# A nanobody against a Mop domain-containing protein from Oceanospirillaceae

The starting design was a 124-residue nanobody modelled against an Oceanospirillaceae Mop domain-containing protein, possibly a single domain of it. All structures and changes in binding described here came from computation, not experiment.

Target sequence: MMKAVYPIVAKPRMQKARFKSSARNQYSGQVMFMVTEGELVHTRLQLPSGYVIQALLTRASAEAMALKVGGVVSALFKAASVELLLDPHLELEISNQWWGEVTHIVEGNVRDEVTLRIAPEVEITALVNADFCRQQHLYKGDAACAVFSASSVILLTLAWED

Starting nanobody: QVQLVESGGGLVQAGGSLRLSCAASGRTDNIFAMGWFRQAPGKEREFVAAIFWITGSTYYADSVKGRFTISRDNAKNTVYLQMNSLKPEDTAVYYCAAILISETGSGIKKRTYWGQGTQVTVSS

In silico complex, binder last:
Amino acid sequence: MMKAVYPIVAKPRMQKARFKSSARNQYSGQVMFMVTEGELVHTRLQLPSGYVIQALLTRASAEAMALKVGGVVSALFKAASVELLLDPHLELEISNQWWGEVTHIVEGNVRDEVTLRIAPEVEITALVNADFCRQQHLYKGDAACAVFSASSVILLTLAWED
Amino acid sequence: QVQLVESGGGLVQAGGSLRLSCAASGRTDNIFAMGWFRQAPGKEREFVAAIFWITGSTYYADSVKGRFTISRDNAKNTVYLQMNSLKPEDTAVYYCAAILISETGSGIKKRTYWGQGTQVTVSS
């Protein structure tokens, strides 16, 4: 019996220009951990690579999609929601911090698109201000940490509606 | 608007193989996932297999694991179902489905499209 699951998405307020870039990070994974605190559900999902994404959802969203431990989900977040941290000694209280190597930089008028390789099969893209890479002397081959909040992560399940 | 066209169904003896195809045409730039379902006479439609379009991750019903393989060709907007070691209980109409997503100002909009179905008959 196929489960009917509706995608419920809690998104932060978005600037229109980012919708046209189509720059987005997407991963498939399995829910390993869930804790409900009031109206919020703290979720951790594990990718096949072993990397973990933390996501924060409303309880209504989690219930609407029948989210459960062991469930298969897709995690999505915009490249604009990813910030880069270069200082390895800085300890942040941000949920998701992935160190990797810069593999590609695409310069734009307002923003630069930076791609990091976190692991052989895991990449992440960040949109940073156009002068960031030049000012920070960030080039291909350099180390950087992709930082993104759990609230920026959108979870979608497979739901096949008639 | 997306249209899905299945092909590859037919009659085959138990133990045999078939490969189903489903080509998507129209507005295909926002495909999130594609999958296969089946429905035997007098039974409810059941999930068979699915593939996430961007990542390529695959998922199968327990009844077909190890015998069926779902795959995709992103350039052709086509999903395939390789069915091996077929059994009489695999007899059904097989339906292709696609989930497309788009962003709106307030969230993500999801829409499911279904194909017309293709008959698979496995004789003993």

Numbering runs sequentially along each chain rather than following an antibody scheme. The nanobody's CDR2 lay across target strands carrying Gln26, Ser28, Val72 and Ser74. CDR1, CDR3 and part of the framework met the target's C-terminal stretch from Ile154 to Asp162, with several side chains gathered around Trp160. Each trial altered the running best, and mutations always refer to the nanobody.

## CDR3 and CDR1 beside the target's tail

Trial 1 made I99L in CDR3, where isoleucine rested against target Leu158 and Trp160. The variant was a poorer predicted binder. It had no reliable pose, leaving unclear why such a conservative swap mattered.

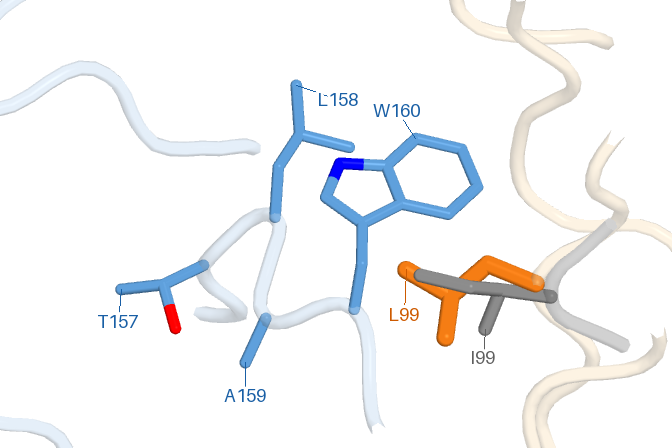
I99L near target Leu158 and Trp160, with the old side chain gray, the new one orange and target residues blue. Each close-up shows one of several predicted models, with close polar atoms joined by dashes; the text follows the consensus of the predictions, so the two can differ.

Trial 2 combined F32A and A33S in CDR1. Phe32 lay against target Ser74 and Leu156, while Ala33 only grazed Leu158 and Trp160. The calculation strongly disfavored the pair and gave no dependable pose. Removing the ring plausibly left a gap, though the serine may have contributed.

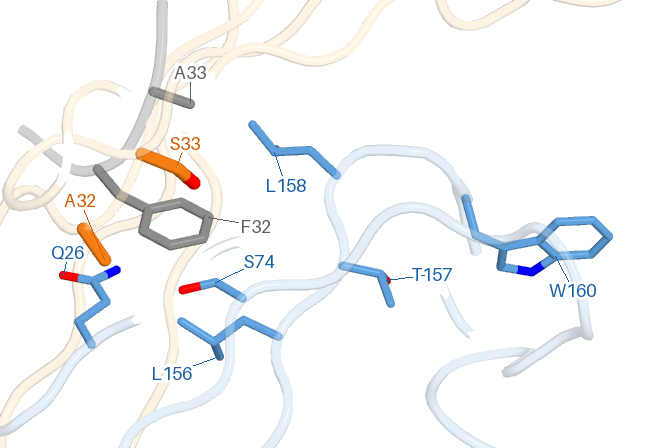
F32A and A33S near target Ser74, Leu156, Leu158 and Trp160.

Trial 3 introduced T104I at a CDR3 position with no lasting target contact. Predicted binding was essentially unchanged. Isoleucine found no partner either, and nanobody Ile101 lost contact with target Leu156.

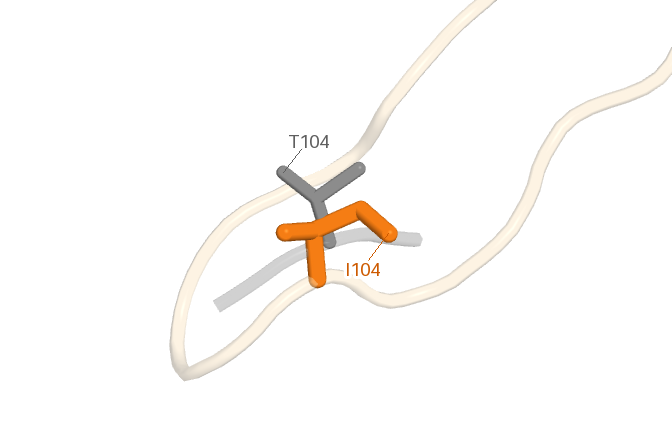
T104I, with no target residue close enough to draw.

Trial 4 tested E103T in CDR3, replacing a glutamate that formed salt bridges with target Arg24 and Lys78. The change was expected to hurt binding. No trustworthy pose emerged, but losing the charge pairing was a likely cause, since threonine is short and neutral.

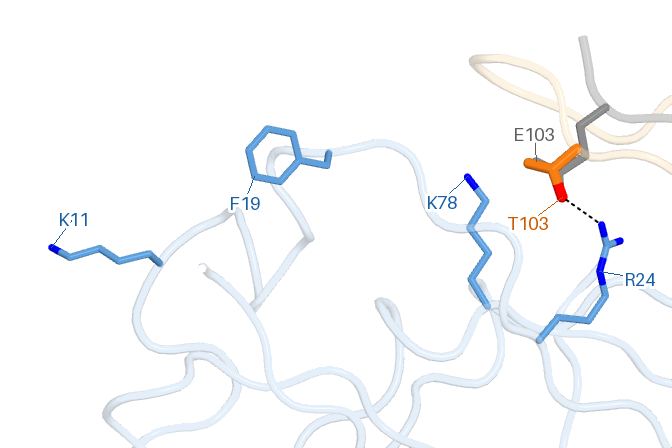
E103T near target Arg24 and Lys78.

## The CDR2 face and the contacts flanking it

Trial 5 made F52I in CDR2, where the ring touched target Ser28, Val72, Ser74 and Leu158. The modelled interaction got stronger, and this became the running best. Ile52 kept only Leu158, which nanobody Tyr59 now also reached. The smaller side chain may have let its neighbors settle, although the contacts alone did not explain the gain.

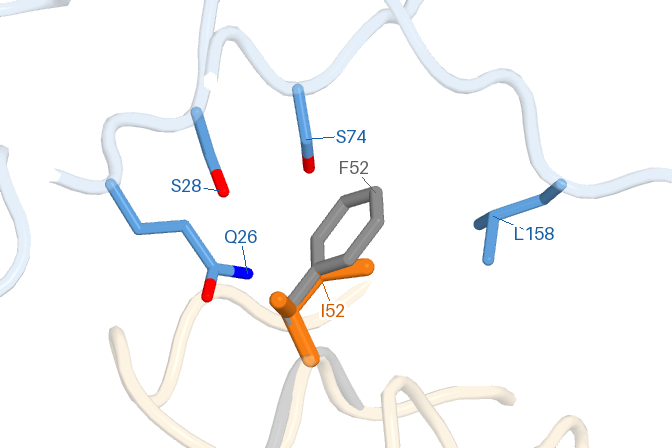
F52I near target Ser28, Ser74 and Leu158, with the old binder laid onto the new pose.

Trial 6 paired S57F in CDR2 with K110Q in CDR3. Ser57 hydrogen-bonded to target Ser28, while Lys110 leaned on Leu156 and bonded to the Thr157 backbone. The pair outperformed the running best in silico, and both mutations were carried forward.

In a shifted pose, Phe57 covered target Ser28, Gly29, Pro48 and Val72, and Gln110 bonded to the backbone of Thr157 and Ala159. Nanobody Tyr59 gained a hydrogen bond to target Trp160, while Glu103 let go of target Arg24. Burying more surface under the ring could have helped, as could the glutamine's backbone bonding, but neither mutation was tested alone.

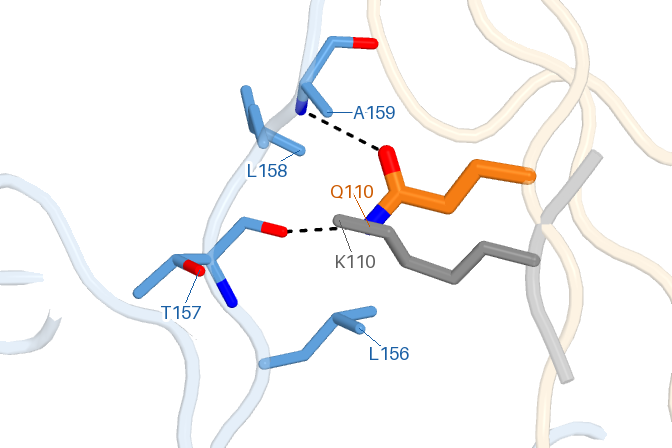
K110Q beside target Leu156, Thr157, Leu158 and Ala159.

Trial 7 joined F57I with Y59F. Phe57 covered the target patch from Ser28 to Pro48 and Val72, while Tyr59 touched Val72 and bonded to Trp160. The calculation showed no real preference. The pose moved, with Ile57 touching only Ser28 and Phe59 contacting Val72 and Leu158. A salt bridge from nanobody Glu103 to target Lys78, among other gains, may have offset the losses.

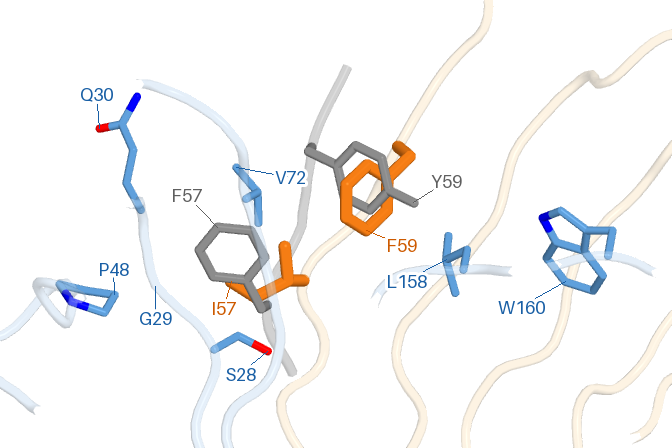
F57I and Y59F near target Ser28, Pro48, Val72, Leu158 and Trp160.

Trial 8 brought together G35L in CDR1 and F57Y. Gly35 scarcely reached target Trp160, and Phe57 sat on its Ser28 patch. The variant performed about equally in silico. Leu35 met Leu158 and Trp160, while Tyr57 retained Ser28 and Val72. The pose shifted and nanobody Arg45 lost its salt bridge to target Asp162, so gains and losses perhaps cancelled.

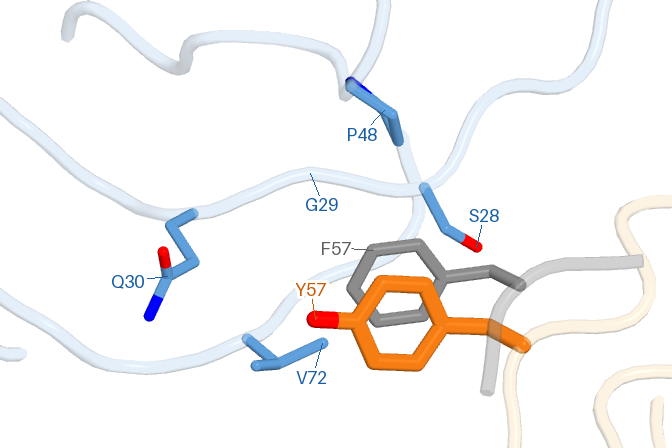
F57Y near target Ser28, Gly29, Pro48 and Val72.

Trial 9 applied I99L to the current running best, whose Ile99 still contacted target Leu158 and Trp160. Predicted binding held roughly steady. Leucine kept both partners, though nanobody Thr112 lost a bond to the target's Ala159 backbone. The contrast with trial 1 suggested that tolerance here depended on the rest of the interface.

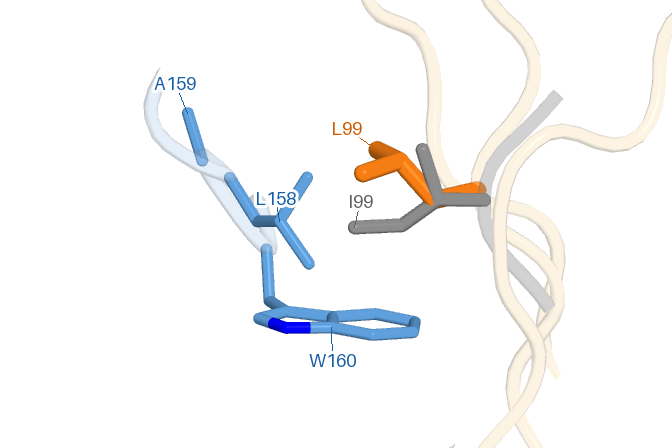
I99L against target Leu158, Ala159 and Trp160.

Trial 10 made the reversion I52F, replacing an isoleucine that touched target Leu158. It was neither favored nor disfavored by the calculation. As the pose shifted, the ring spread over Ser28, Val72, Val73, Ser74 and Leu158, while nanobody Tyr59 lost its bond to target Trp160. Isoleucine's earlier predicted advantage apparently depended on context, and broader contact brought no gain.

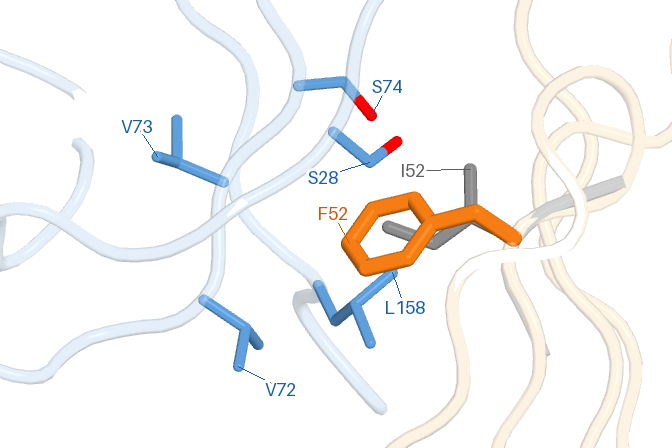
I52F near target Ser28, Val72, Ser74 and Leu158, with the old binder laid onto the new pose.

Trial 11 combined I52Y and F57S, changing the residues on target Leu158 and the Ser28 patch, respectively. The modelled interaction became much weaker. In an altered pose, Tyr52 held Leu158, but Ser57 made no stable contact and nanobody Thr55 stopped packing against target Ser28. Uncovering that patch was a plausible cause, though the tyrosine could have shared responsibility.

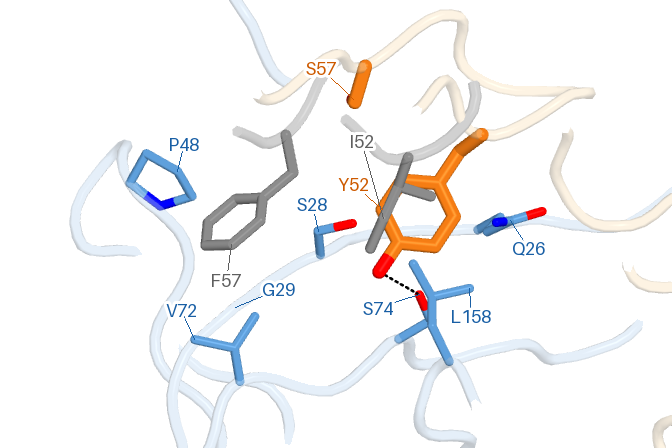
I52Y and F57S near target Ser28, Pro48, Val72 and Leu158.

Trial 12 made S106Q at a CDR3 position lacking any consistent target contact. It was expected to make little difference to binding. The longer glutamine also stayed clear of the target, which probably explained the result.

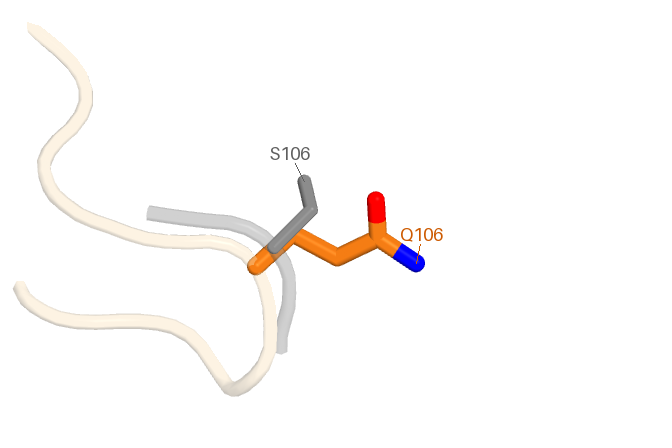
S106Q, with no target residue near enough to show.

Trial 13 tested Y59D in CDR2, where tyrosine touched target Val72 and hydrogen-bonded to Trp160. The variant was a better predicted binder and became the running best. Asp59 kept Val72 but lost the hydrogen bond, and nanobody Gln110 lost its bond to target Ala159. Meanwhile, nanobody Ile108 gained contact with target Ile154 and Leu156. Aspartate had no evident charge partner, so the benefit may have been indirect, with reduced bulk letting the loops reseat.

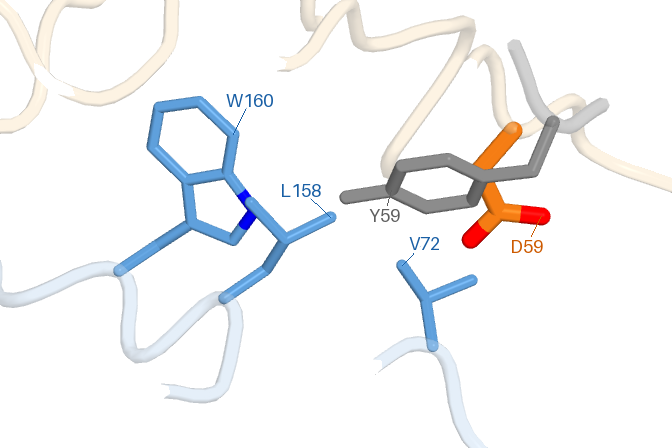
Y59D near target Val72, Leu158 and Trp160.

## Around target Leu156 to Glu161

Trial 14 introduced A97Y in CDR3, where alanine sat against target Trp160. The variant badly underperformed in silico. Tyr97 merely brushed Leu158, and nanobody Ala50 and Ile99 both lost Trp160. The large ring probably took up space that the tryptophan needed.

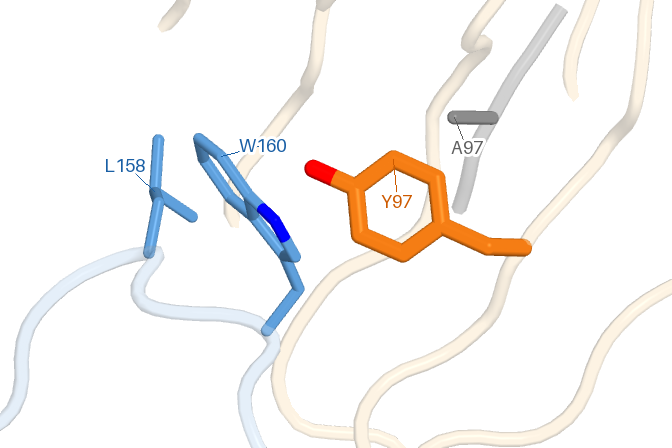
A97Y near target Leu158 and Trp160.

Trial 15 made F32I, replacing the CDR1 ring on target Ser74 and Leu156. The result was a far poorer predicted binder. Ile32 lost both partners and hardly reached Leu158, while nanobody Asp59 left target Val72. Together with trial 2, this suggested that the site needed a broad ring with phenylalanine's reach, beyond simple hydrophobicity.

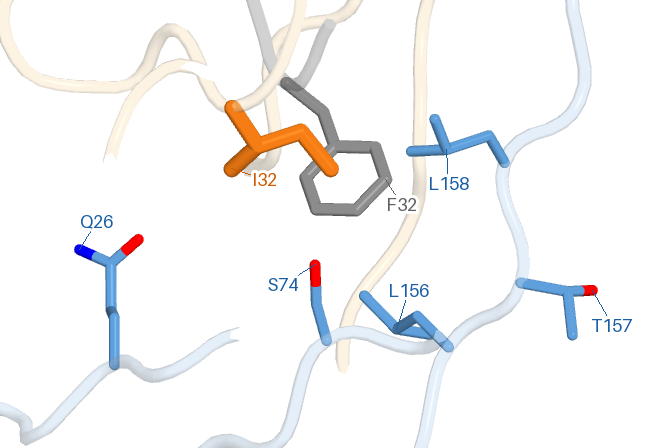
F32I near target Ser74, Leu156 and Leu158.

Trial 16 coupled G35I with I54R. Gly35 lay at the edge of target Trp160, and Ile54 in CDR2 rested on Gln26. The pair was expected to hurt binding greatly, and its pose was uncertain. Since Leu35 had been accommodated in trial 8, added bulk alone was an incomplete explanation. Isoleucine's branching close to the backbone or arginine's charge might have been responsible.

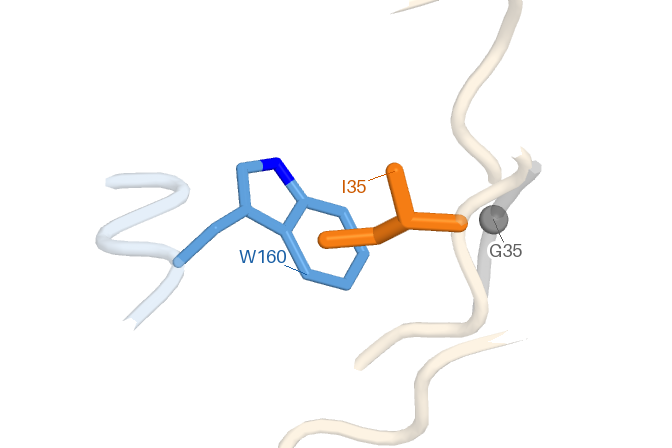
G35I near target Trp160, with the variant laid onto the earlier design's pose.

Trial 17 tested T112D in CDR3, where threonine lay against target Glu161 and hydrogen-bonded to its backbone. The calculation heavily disfavored it. Asp112 preserved the bond but lost the packing. It also put a negative charge near target Glu161 and Asp162, making repulsion a likely factor.

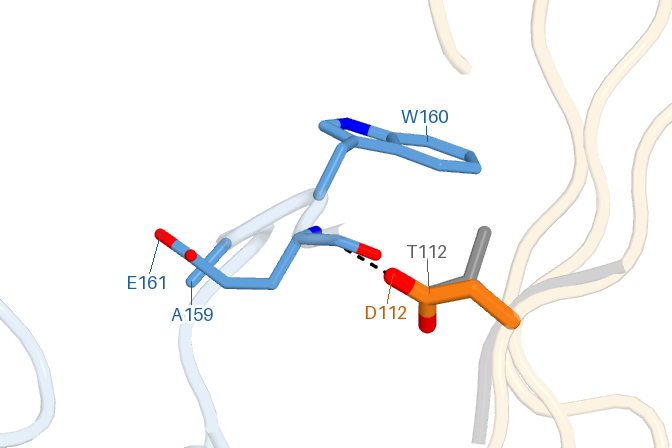
T112D near target Ala159, Trp160 and Glu161, with the old binder laid onto the new pose.

Trial 18 paired I54H with I99Y. Ile54 touched target Gln26, and Ile99 touched Leu158 and Trp160. The modelled interaction weakened. His54 instead met Ala17, Arg18 and Phe19, while Tyr99 kept its packing, reached Ala159 and bonded to the backbone of Thr157 and Ala159. Nanobody Ala50 lost target Trp160, and Ile108 lost target Ile154. Those losses may have outweighed the new contacts, but the mutations' effects could not be separated.

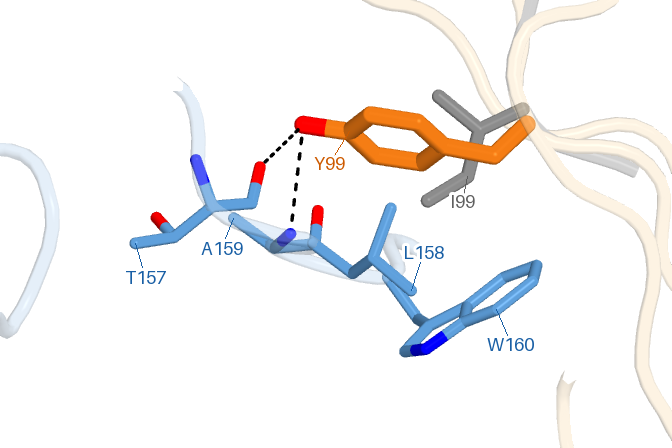
I99Y near target Thr157, Leu158, Ala159 and Trp160, with the old binder laid onto the new pose.

## The resulting interface

The best design overall came from trial 13 and carried F52I, S57F, Y59D and K110Q. It was a far better predicted binder than the start, with a confidently modelled interface.

Final nanobody: QVQLVESGGGLVQAGGSLRLSCAASGRTDNIFAMGWFRQAPGKEREFVAAIIWITGFTDYADSVKGRFTISRDNAKNTVYLQMNSLKPEDTAVYYCAAILISETGSGIKQRTYWGQGTQVTVSS

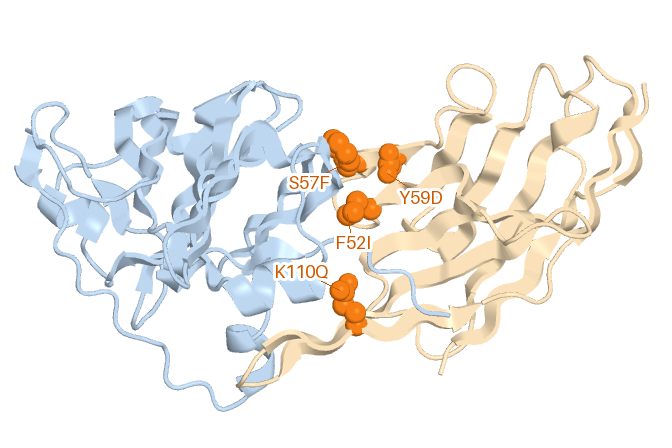
The final complex, with the target pale blue, the binder pale orange and side chains that differ from the start as orange spheres.

The predictions favored a binder that enclosed target Trp160 without crowding it, using Phe37, Ala50, a small Ala97 and an aliphatic residue at 99. Alongside, they favored Phe32 on target Ser74 and Leu156, with Ile101 and Ile108 covering the neighboring hydrophobic strand. At the tail, a neutral Thr112 suited target Glu161, whose backbone bonded to both it and nanobody Trp114.

On the CDR2 face, the favored arrangement had Ile54 on target Gln26, Thr55 bonding to Ser28, and a hydrophobic or aromatic residue at 57 over Ser28. Position 52 took isoleucine or, in a later background, phenylalanine against target Leu158. Aspartate was preferred over tyrosine at 59. Gln110 was retained, though its own contribution remained unresolved.

The calculations argued against shrinking Phe32, placing a large ring at 97 or making position 112 acidic, and gave little reason to alter 104 or 106. Above all, they favored preserving the packing around target Leu156, Leu158 and Trp160, since extra contacts alone did not reliably improve predicted binding.